Designing a nanobody against adenosylcobinamide amidohydrolase

A tryptophan is the lone aromatic residue in a patch of adenosylcobinamide amidohydrolase, from Rhodobacterales, that is otherwise rich in glutamate, aspartate and alanine. This patch, mostly helix and loop, is where our nanobody is modelled to bind.

The target sequence is: MLTLSPPWLTFDLGQPMQILSFAPHNGGLVEARRILWREVRNADLSEDLDAIAWLEAQLEDREATDAVCFLTSRRLDAHRSATATEDGVTATAVVTAGLSNAERIGTRLPQTWMQPAKDWGTINIALRLSCPLGQTALIEALSLVAEARTAAVLEARTDLPTGRATGTGTDCIAVAVPKGCAAFAGKHTAAGHALGRAAYEATLAAVKDWQRDAEGW

The starting nanobody is: QVQLVESGGGSVQAGGSLRLSCAASGSISSLHMMGWYRQAPGKQRELVAAIFSDGKKAYADFVKGRFTISRDNAKNTVYLQMNSLKPEDTAVYYCKAVRKVEGPTVERFRYWGQGTQVTVSS

This is the structural model for those sequences.
């Protein structure tokens, strides 16, 4: 299911699923069996425009271009996961978190205080849900993962000159579900509750681990 | 349906240069990516460099800065300029092409050349 082989983390979903994401590889709505993380080390990427081409070349070498894939500078053994079940609906979240480029949404850190991040810190969330959803409900589910992420980051209390951080500039989410026609995935549904709880718990754990690591730097 | 012909391999002393060529023919209108891979004896094949249909390039970490990939669209030929060669660059170099066919699903078809030997002596 979850396999760590650095510089890769592989989440095998168990079956082909509909995956909605804004990942750098196979973003949008696709069908795939796997969600991958690729660790970016040192200054592997020198230009933003080359990052997607570089990643596709790495995936081609691994024979994994059919997967959805995240990029992160976070060490992949710091991934955290959580599972929640509500009324027979199971959600599993797998998160890597790095907050070196944290920001409070709606504000801007002063230019002299910020430098372009060399370590590509970000929060990447893969969420697998056991119940089939229609497309509108899948969009709703992705929105709830973003809300749960934001709640977790706020609870972790990363403070910036502009206020408490709500995320990073490069956060990414992939939500995977079986094909279906269910119309709703809001907070009060079993699916919405399970995915929100799993995403919140995994994100909070991953952010707190990053904070502990960062204290030692 | 896509044929790849490599040339330009050979023997050179350390610090020397070589230029590999890979000419593509056949059903090439939907080529998405061409690139170079290498395999040394007893080792796994590894990516060296790739160029995409939009002109974007990618390099493996170990060759960045020494090798340059380029393409001549009129000839459907991809080049690998290899400078400052080291004995550890000794390998068979393979050209690879990927066709990407858009439809209800995206399909990828992969083609390999026969390889060209590069030998770098100390």
């Amino acid at each position: 299911m979850l396999t760590l082989s650095p510089p890769w983390l592989t989440f095998d979903l168990g079956q082909p699923m509909q995956i909605l994401s804004f990942a750098p590889h196979n973003g949008g709505l696709v069908e795939a069996r796997r969600i991958l993380w690729r660790e970016v080390r040192n200054a592997d990427l020198s230009e933003d425009l080359d990052a997607i081409a570089w990643l596709e070349a790495q995936l081609e070498d691994r024979e994994a271009t059919d997967a959805v894939c995240f990029l992160t500078s976070r060490r992949l053994d710091a991934h955290r996961s959580a599972t929640a079940t509500e009324d027979g609906v199971t959600a599993t979240a797998v998160v890597t978190a790095g907050l070196s480029n944290a920001e409070r949404i709606g504000t801007r850190l002063p230019q002299t205080w910020m430098q372009p991040a060399k370590d590509w810190g970000t929060i990447n969330i893969a969420l697998r849900l056991s119940c089939p959803l229609g497309q509108t409900a899948l969009i709703e589910a992705l929105s709830l993962v973003a809300e749960a992420r934001t709640a977790a980051v706020l609870e972790a209390r990363t403070d910036l000159p502009t206020g408490r951080a709500t995320g990073t500039g490069t956060d990414c989410i992939a939500v995977a579900v079986p094909k279906g026609c269910a119309a709703f995935a809001g907070k009060h549904t079993a699916a919405g509750h399970a995915l929100g709880r799993a995403a919140y718990e995994a994100t909070l754990a991953a952010v707190k681990d990053w904070q502990r690591d960062a204290e030692g730097w | 349906q896509v044929q790849l012909v490599e040339s330009g391999g050979g023997s050179v002393q350390a610090g020397g240069s070589l230029r590999l060529s890979c000419a593509a023919s056949g059903s090439i209108s939907s080529l998405h990516m061409m690139g170079w891979y290498r395999q040394a004896p007893g080792k796994q094949r590894e990516l060296v460099a790739a160029i995409f249909s939009d002109g974007k390039k990618a390099y493996a970490d170990f060759v960045k800065g020494r090798f340059t990939i380029s393409r001549d669209n009129a000839k459907n030929t991809v080049y690998l300029q290899m400078n400052s060669l080291k004995p550890e660059d000794t390998a068979v170099y393979y050209c690879k092409a990927v066709r990407k066919v858009e439809g209800p699903t995206v399909e990828r078809f992969r083609y390999w050349g026969q390889g060209t030997q590069v030998t770098v002596s100390s």

All structures and binding effects here are computed predictions, and experiments might show something different. Residues are numbered sequentially along each chain, not by an antibody scheme.

At the start, the binder's CDR2 lies against target Ala53, Trp54, Glu56 and Ala57, while CDR1 and CDR3 reach target Glu56 and Glu60. Each candidate makes one or two swaps in the incumbent, the best design so far.

Q: Binder His32 in CDR1 hydrogen-bonds to target Glu56, and Val98 in CDR3 rests against target Glu60. What do H32F and V98L do together?

A: Predicted binding is sharply reduced, and no reliable pose emerges. Phenylalanine cannot make histidine's hydrogen bond and leucine may crowd target Glu60, so either swap could be responsible.

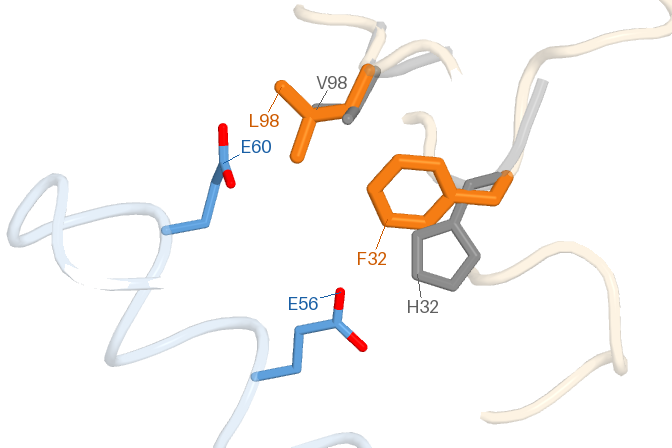
H32F and V98L are laid onto the incumbent's pose near target Glu56 and Glu60, with old side chains gray, new ones orange and target residues blue. The close-ups each come from a single predicted structure, whose polar contacts are dashed; some don't hold up in repeat predictions, and the text doesn't count them.

Q: Binder Ala50 in CDR2 grazes target Ala57, and Lys96 in CDR3 forms a salt bridge with target Glu60. How does A50V with K96H fare?

A: The pair is predicted to be very harmful, leaving the binder's placement uncertain. Histidine is shorter than lysine and mostly neutral, so a lost salt bridge is plausible, though valine may contribute.

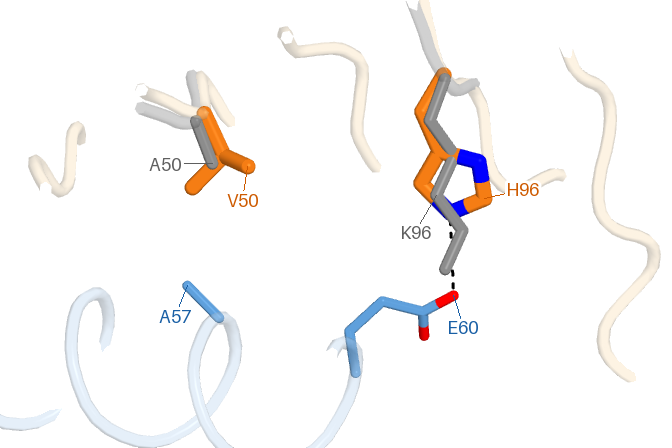
K96H and A50V are shown with target Ala57 and Glu60.

Q: Binder Val106 and Glu107 in CDR3 make no lasting contact with the target. What follows from V106T and E107I?

A: These swaps are expected to reduce affinity. Neither new residue engages the target steadily. Elsewhere, binder Lys56 meets target Leu49, and binder Asp61 is no longer near the like charge of target Asp44. These contacts do not explain the loss.

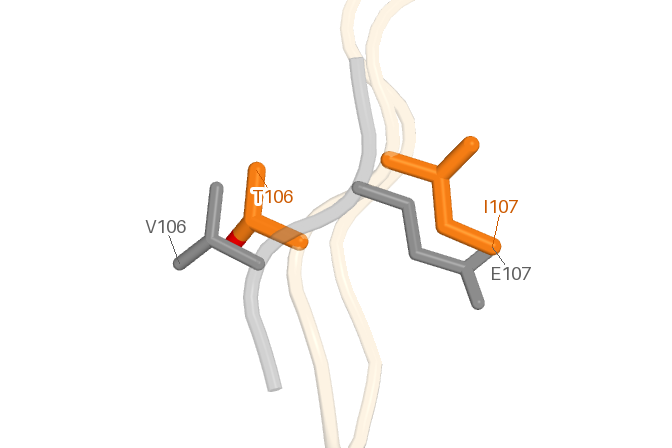
V106T and E107I are shown with no target residue near enough to draw.

Q: Binder Phe52 in CDR2 lies across target Ala53, Glu56 and Ala57. What happens with F52N?

A: The swap is predicted to diminish binding greatly, with no convincing complex. Alanines leave a shallow, nonpolar surface on a helix, which a broad phenyl ring probably covers better than a small amide.

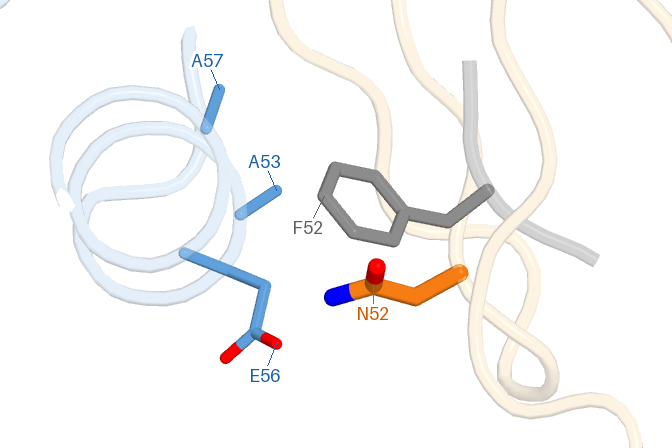
F52N is shown with target Ala53, Glu56 and Ala57.

Q: Binder Ala50 only brushes target Ala57. What does A50L do on its own?

A: Predicted binding is essentially unchanged, so the starting design remains the incumbent. Leucine settles against target Ala57, binder Pro104 gains a backbone hydrogen bond with target Glu31, and binder Val106 meets target Asn26 and Val30. Added contacts need not improve a prediction.

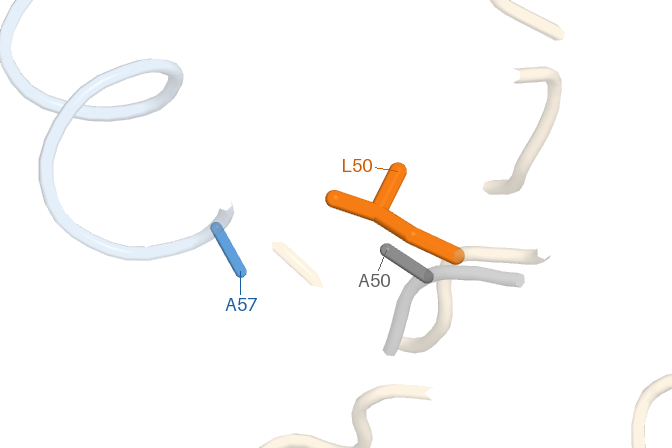
A50L is shown beside target Ala57.

Q: Neither binder Ser53 in CDR2 nor Glu102 in CDR3 touches the target consistently. How do S53K and E102L turn out?

A: A large drop in affinity is expected, and the binder has no dependable pose. Making the binder more positive might seem to suit an acidic site, and the contacts offer no explanation for the result.

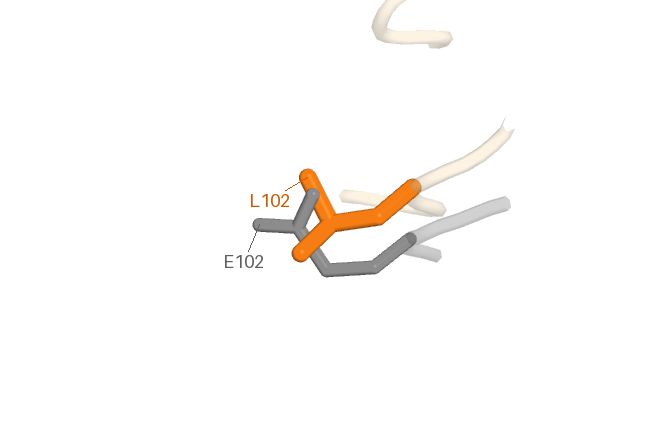
E102L is shown without target residues, as none lies close enough.

Q: Binder Phe52 covers target Ala53, Glu56 and Ala57. What comes of F52H, which trades one aromatic ring for another?

A: Predicted binding is greatly reduced, and the complex takes no trustworthy shape. Histidine is smaller and more polar than phenylalanine, so being aromatic is probably not enough for this alanine-lined surface.

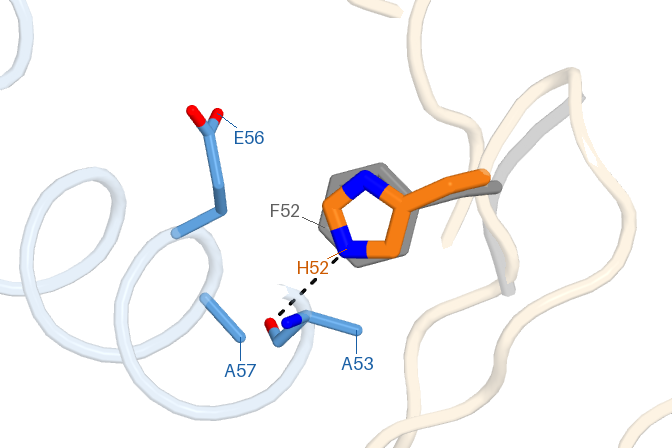
F52H is shown with target Ala53, Glu56 and Ala57.

Q: Binder Met33 in CDR1 leans on target Glu60, while Ala50 skims target Ala57. What if M33Y accompanies A50L?

A: This candidate is predicted to be severely harmful and cannot be placed with confidence. Since A50L alone is predicted to be harmless, suspicion falls on the tyrosine, which may be too bulky here, by itself or beside leucine.

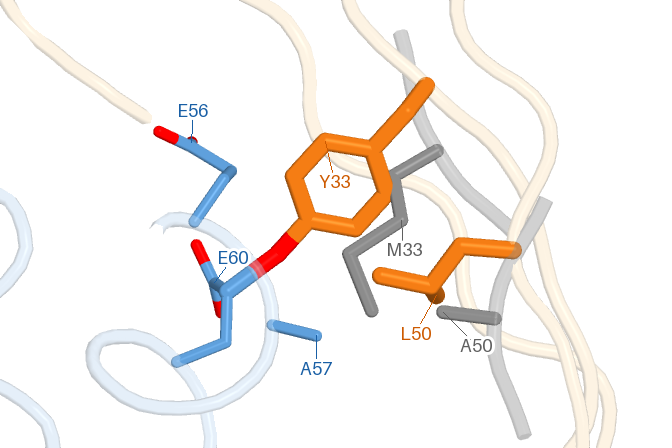
M33Y and A50L are shown with target Glu56, Ala57 and Glu60.

Q: Binder Lys56 in CDR2 rests on target Ala53, and Arg108 in CDR3 forms a salt bridge with target Glu56 while touching target Thr65. What do K56R and R108Y bring?

A: Together they are predicted to boost binding, and this candidate becomes the incumbent. Binder Arg56 stays on target Ala53 and takes over the salt bridge to target Glu56. Binder Tyr108 lies against target Thr65 and Asp66, and binder Arg110 gains contact with target Glu63. The swaps may divide the work, with arginine pairing the charge and tyrosine covering the loop, but neither can be credited alone.

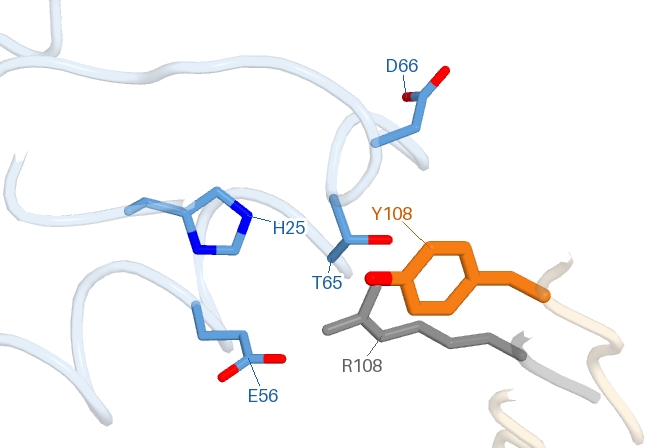
R108Y is shown with target His25, Glu56, Thr65 and Asp66.

Q: Binder Phe52 spans target Ala53, Glu56 and Ala57, and binder Tyr108 sits on target Thr65 and Asp66. How does the new incumbent respond to F52N with Y108S?

A: The pair is expected to reduce affinity steeply, leaving no credible pose. F52N alone has a similar effect on the starting design and may suffice here, so the cost of the serine is unknown.

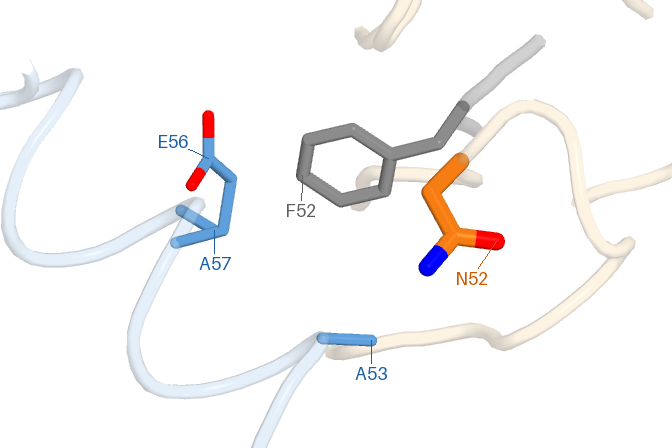
F52N is shown beside target Ala53, Glu56 and Ala57.

Q: Binder Ala50 still makes only glancing contact with target Ala57. What is the effect of A50F?

A: Predicted binding is improved, and A50F joins K56R and R108Y in the incumbent. The ring presses on both target Ala57 and Glu60. Binder Tyr37, in the framework, gains a hydrogen bond to target Asp61, while binder Phe52 gives up its contact with target Ala57. Leucine reaches only the alanine, so the gain may come from a larger, flatter side chain that extends to the next turn of the helix.

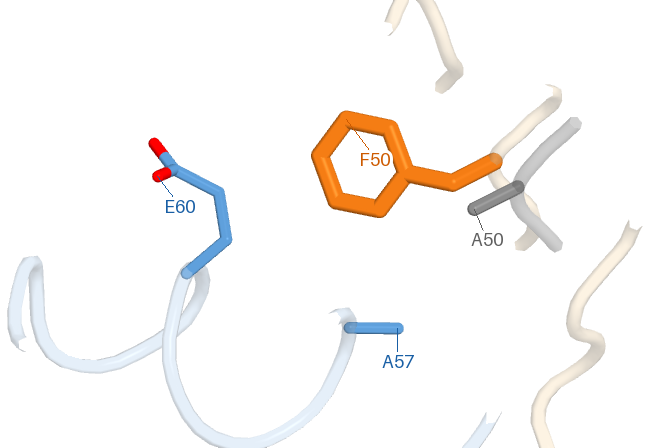
A50F is shown with target Ala57 and Glu60.

Q: In the binder's CDR3, Lys96 pairs with the charge of target Glu60, and Thr105 grazes target Glu31. Where do K96G and T105H lead?

A: They are predicted to diminish binding drastically, with the binder's position left in doubt. Glycine cannot form the salt bridge and may loosen the base of the loop. Both candidates that replace Lys96 fare badly, which points to the lysine, though each carries a second swap.

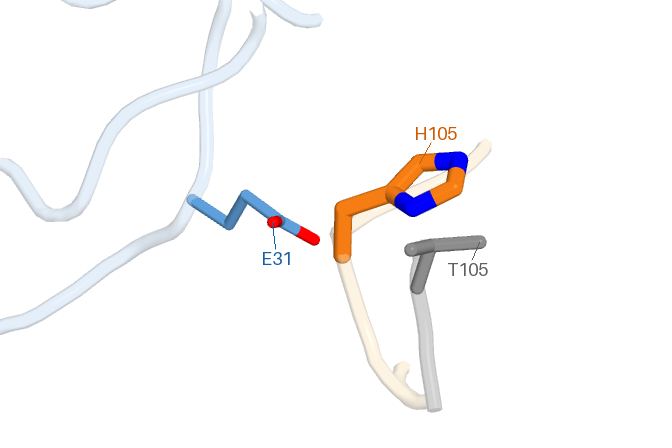
T105H is shown near target Glu31.

Q: Binder Tyr108 covers target Thr65 and Asp66 and hydrogen-bonds to the threonine's backbone. Binder Arg110, also in CDR3, forms a salt bridge with target Glu60, touches target Glu63 and hydrogen-bonds to target Thr65. What about Y108T with R110G?

A: A large loss of binding is predicted, and no clear arrangement of the two proteins emerges. Shortening both side chains probably releases the target's loop and removes a partner of its Glu60, but the two effects cannot be separated.

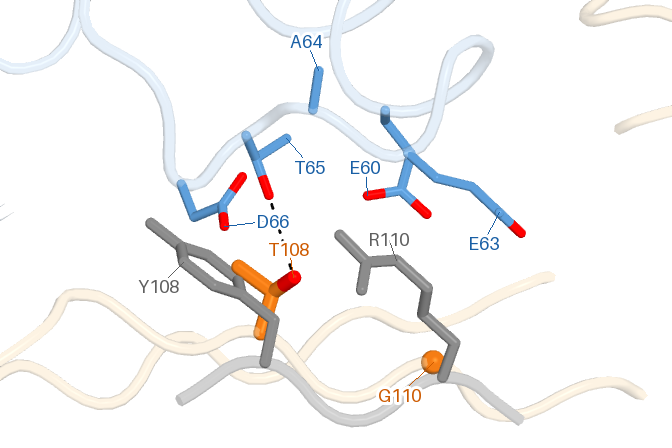
Y108T and R110G are shown with target Glu60, Glu63, Ala64, Thr65 and Asp66.

Q: Binder Thr105 just reaches target Glu31. What does T105I do?

A: The swap is predicted to be harmless but no real help, and the incumbent stays. Isoleucine brushes the glutamate just as lightly, which suggests that the threonine's hydroxyl matters little at this edge of the site.

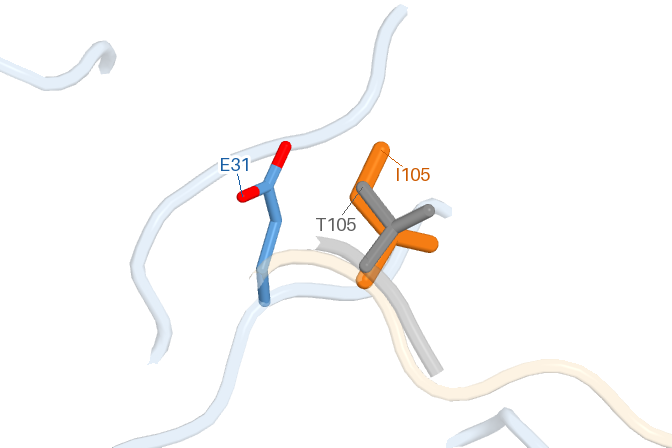
T105I is shown beside target Glu31.

Q: With Phe50 now in the binder, its Phe52 rests on target Ala53 and Glu56. How does F52H fare in this setting?

A: It is expected to reduce affinity, though less severely than in the starting design, and the incumbent keeps Phe52. Histidine retains both contacts and adds hydrogen bonds to target Glu56 and the backbone of target Ala53, while binder Met33 also meets target Glu56. Those bonds may not repay the cost of taking a polar ring out of water. Binder Phe50, already covering target Ala57, may cushion the loss, although this background also differs at positions 56 and 108.

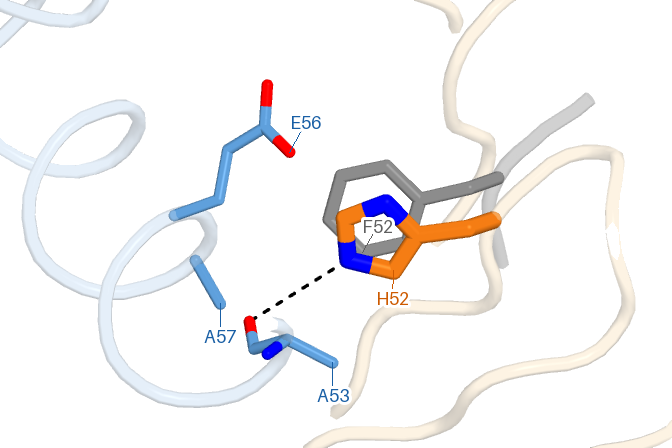
F52H is shown among target Ala53, Glu56 and Ala57.

The best design overall carries A50F, K56R and R108Y. Its predicted binding is greatly improved over the start, and its interface is modelled with moderate confidence.

Its sequence is: QVQLVESGGGSVQAGGSLRLSCAASGSISSLHMMGWYRQAPGKQRELVAFIFSDGRKAYADFVKGRFTISRDNAKNTVYLQMNSLKPEDTAVYYCKAVRKVEGPTVEYFRYWGQGTQVTVSS

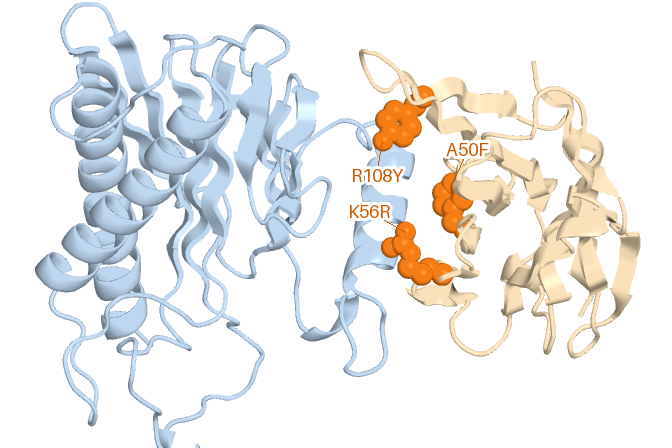
The whole final complex is shown with the target pale blue, the binder pale orange and the side chains changed by A50F, K56R and R108Y as orange spheres.

Against this target, the predictions favor nonpolar rings over the helix's alanines, with positive partners placed at its glutamates. Phenylalanines at binder positions 50 and 52 cover target Ala53 and Ala57 and flank target Glu56 and Glu60. Target Glu56 takes a salt bridge from binder Arg56 and a hydrogen bond from binder His32. Target Glu60 pairs with binder Lys96 and Arg110, with binder Met33 and Val98 alongside, and binder Tyr108 and Arg110 hold the loop around target Thr65. The evidence is firmest at positions 50 and 52, since the others change only in paired swaps.

The predictions argue against smaller, polar residues at binder position 52 and, less directly, against losing the charges at 96 and 110 or adding bulk at 32, 33 and 98. They also counsel care with loop residues that make no lasting contact, since swaps there can still reduce predicted binding.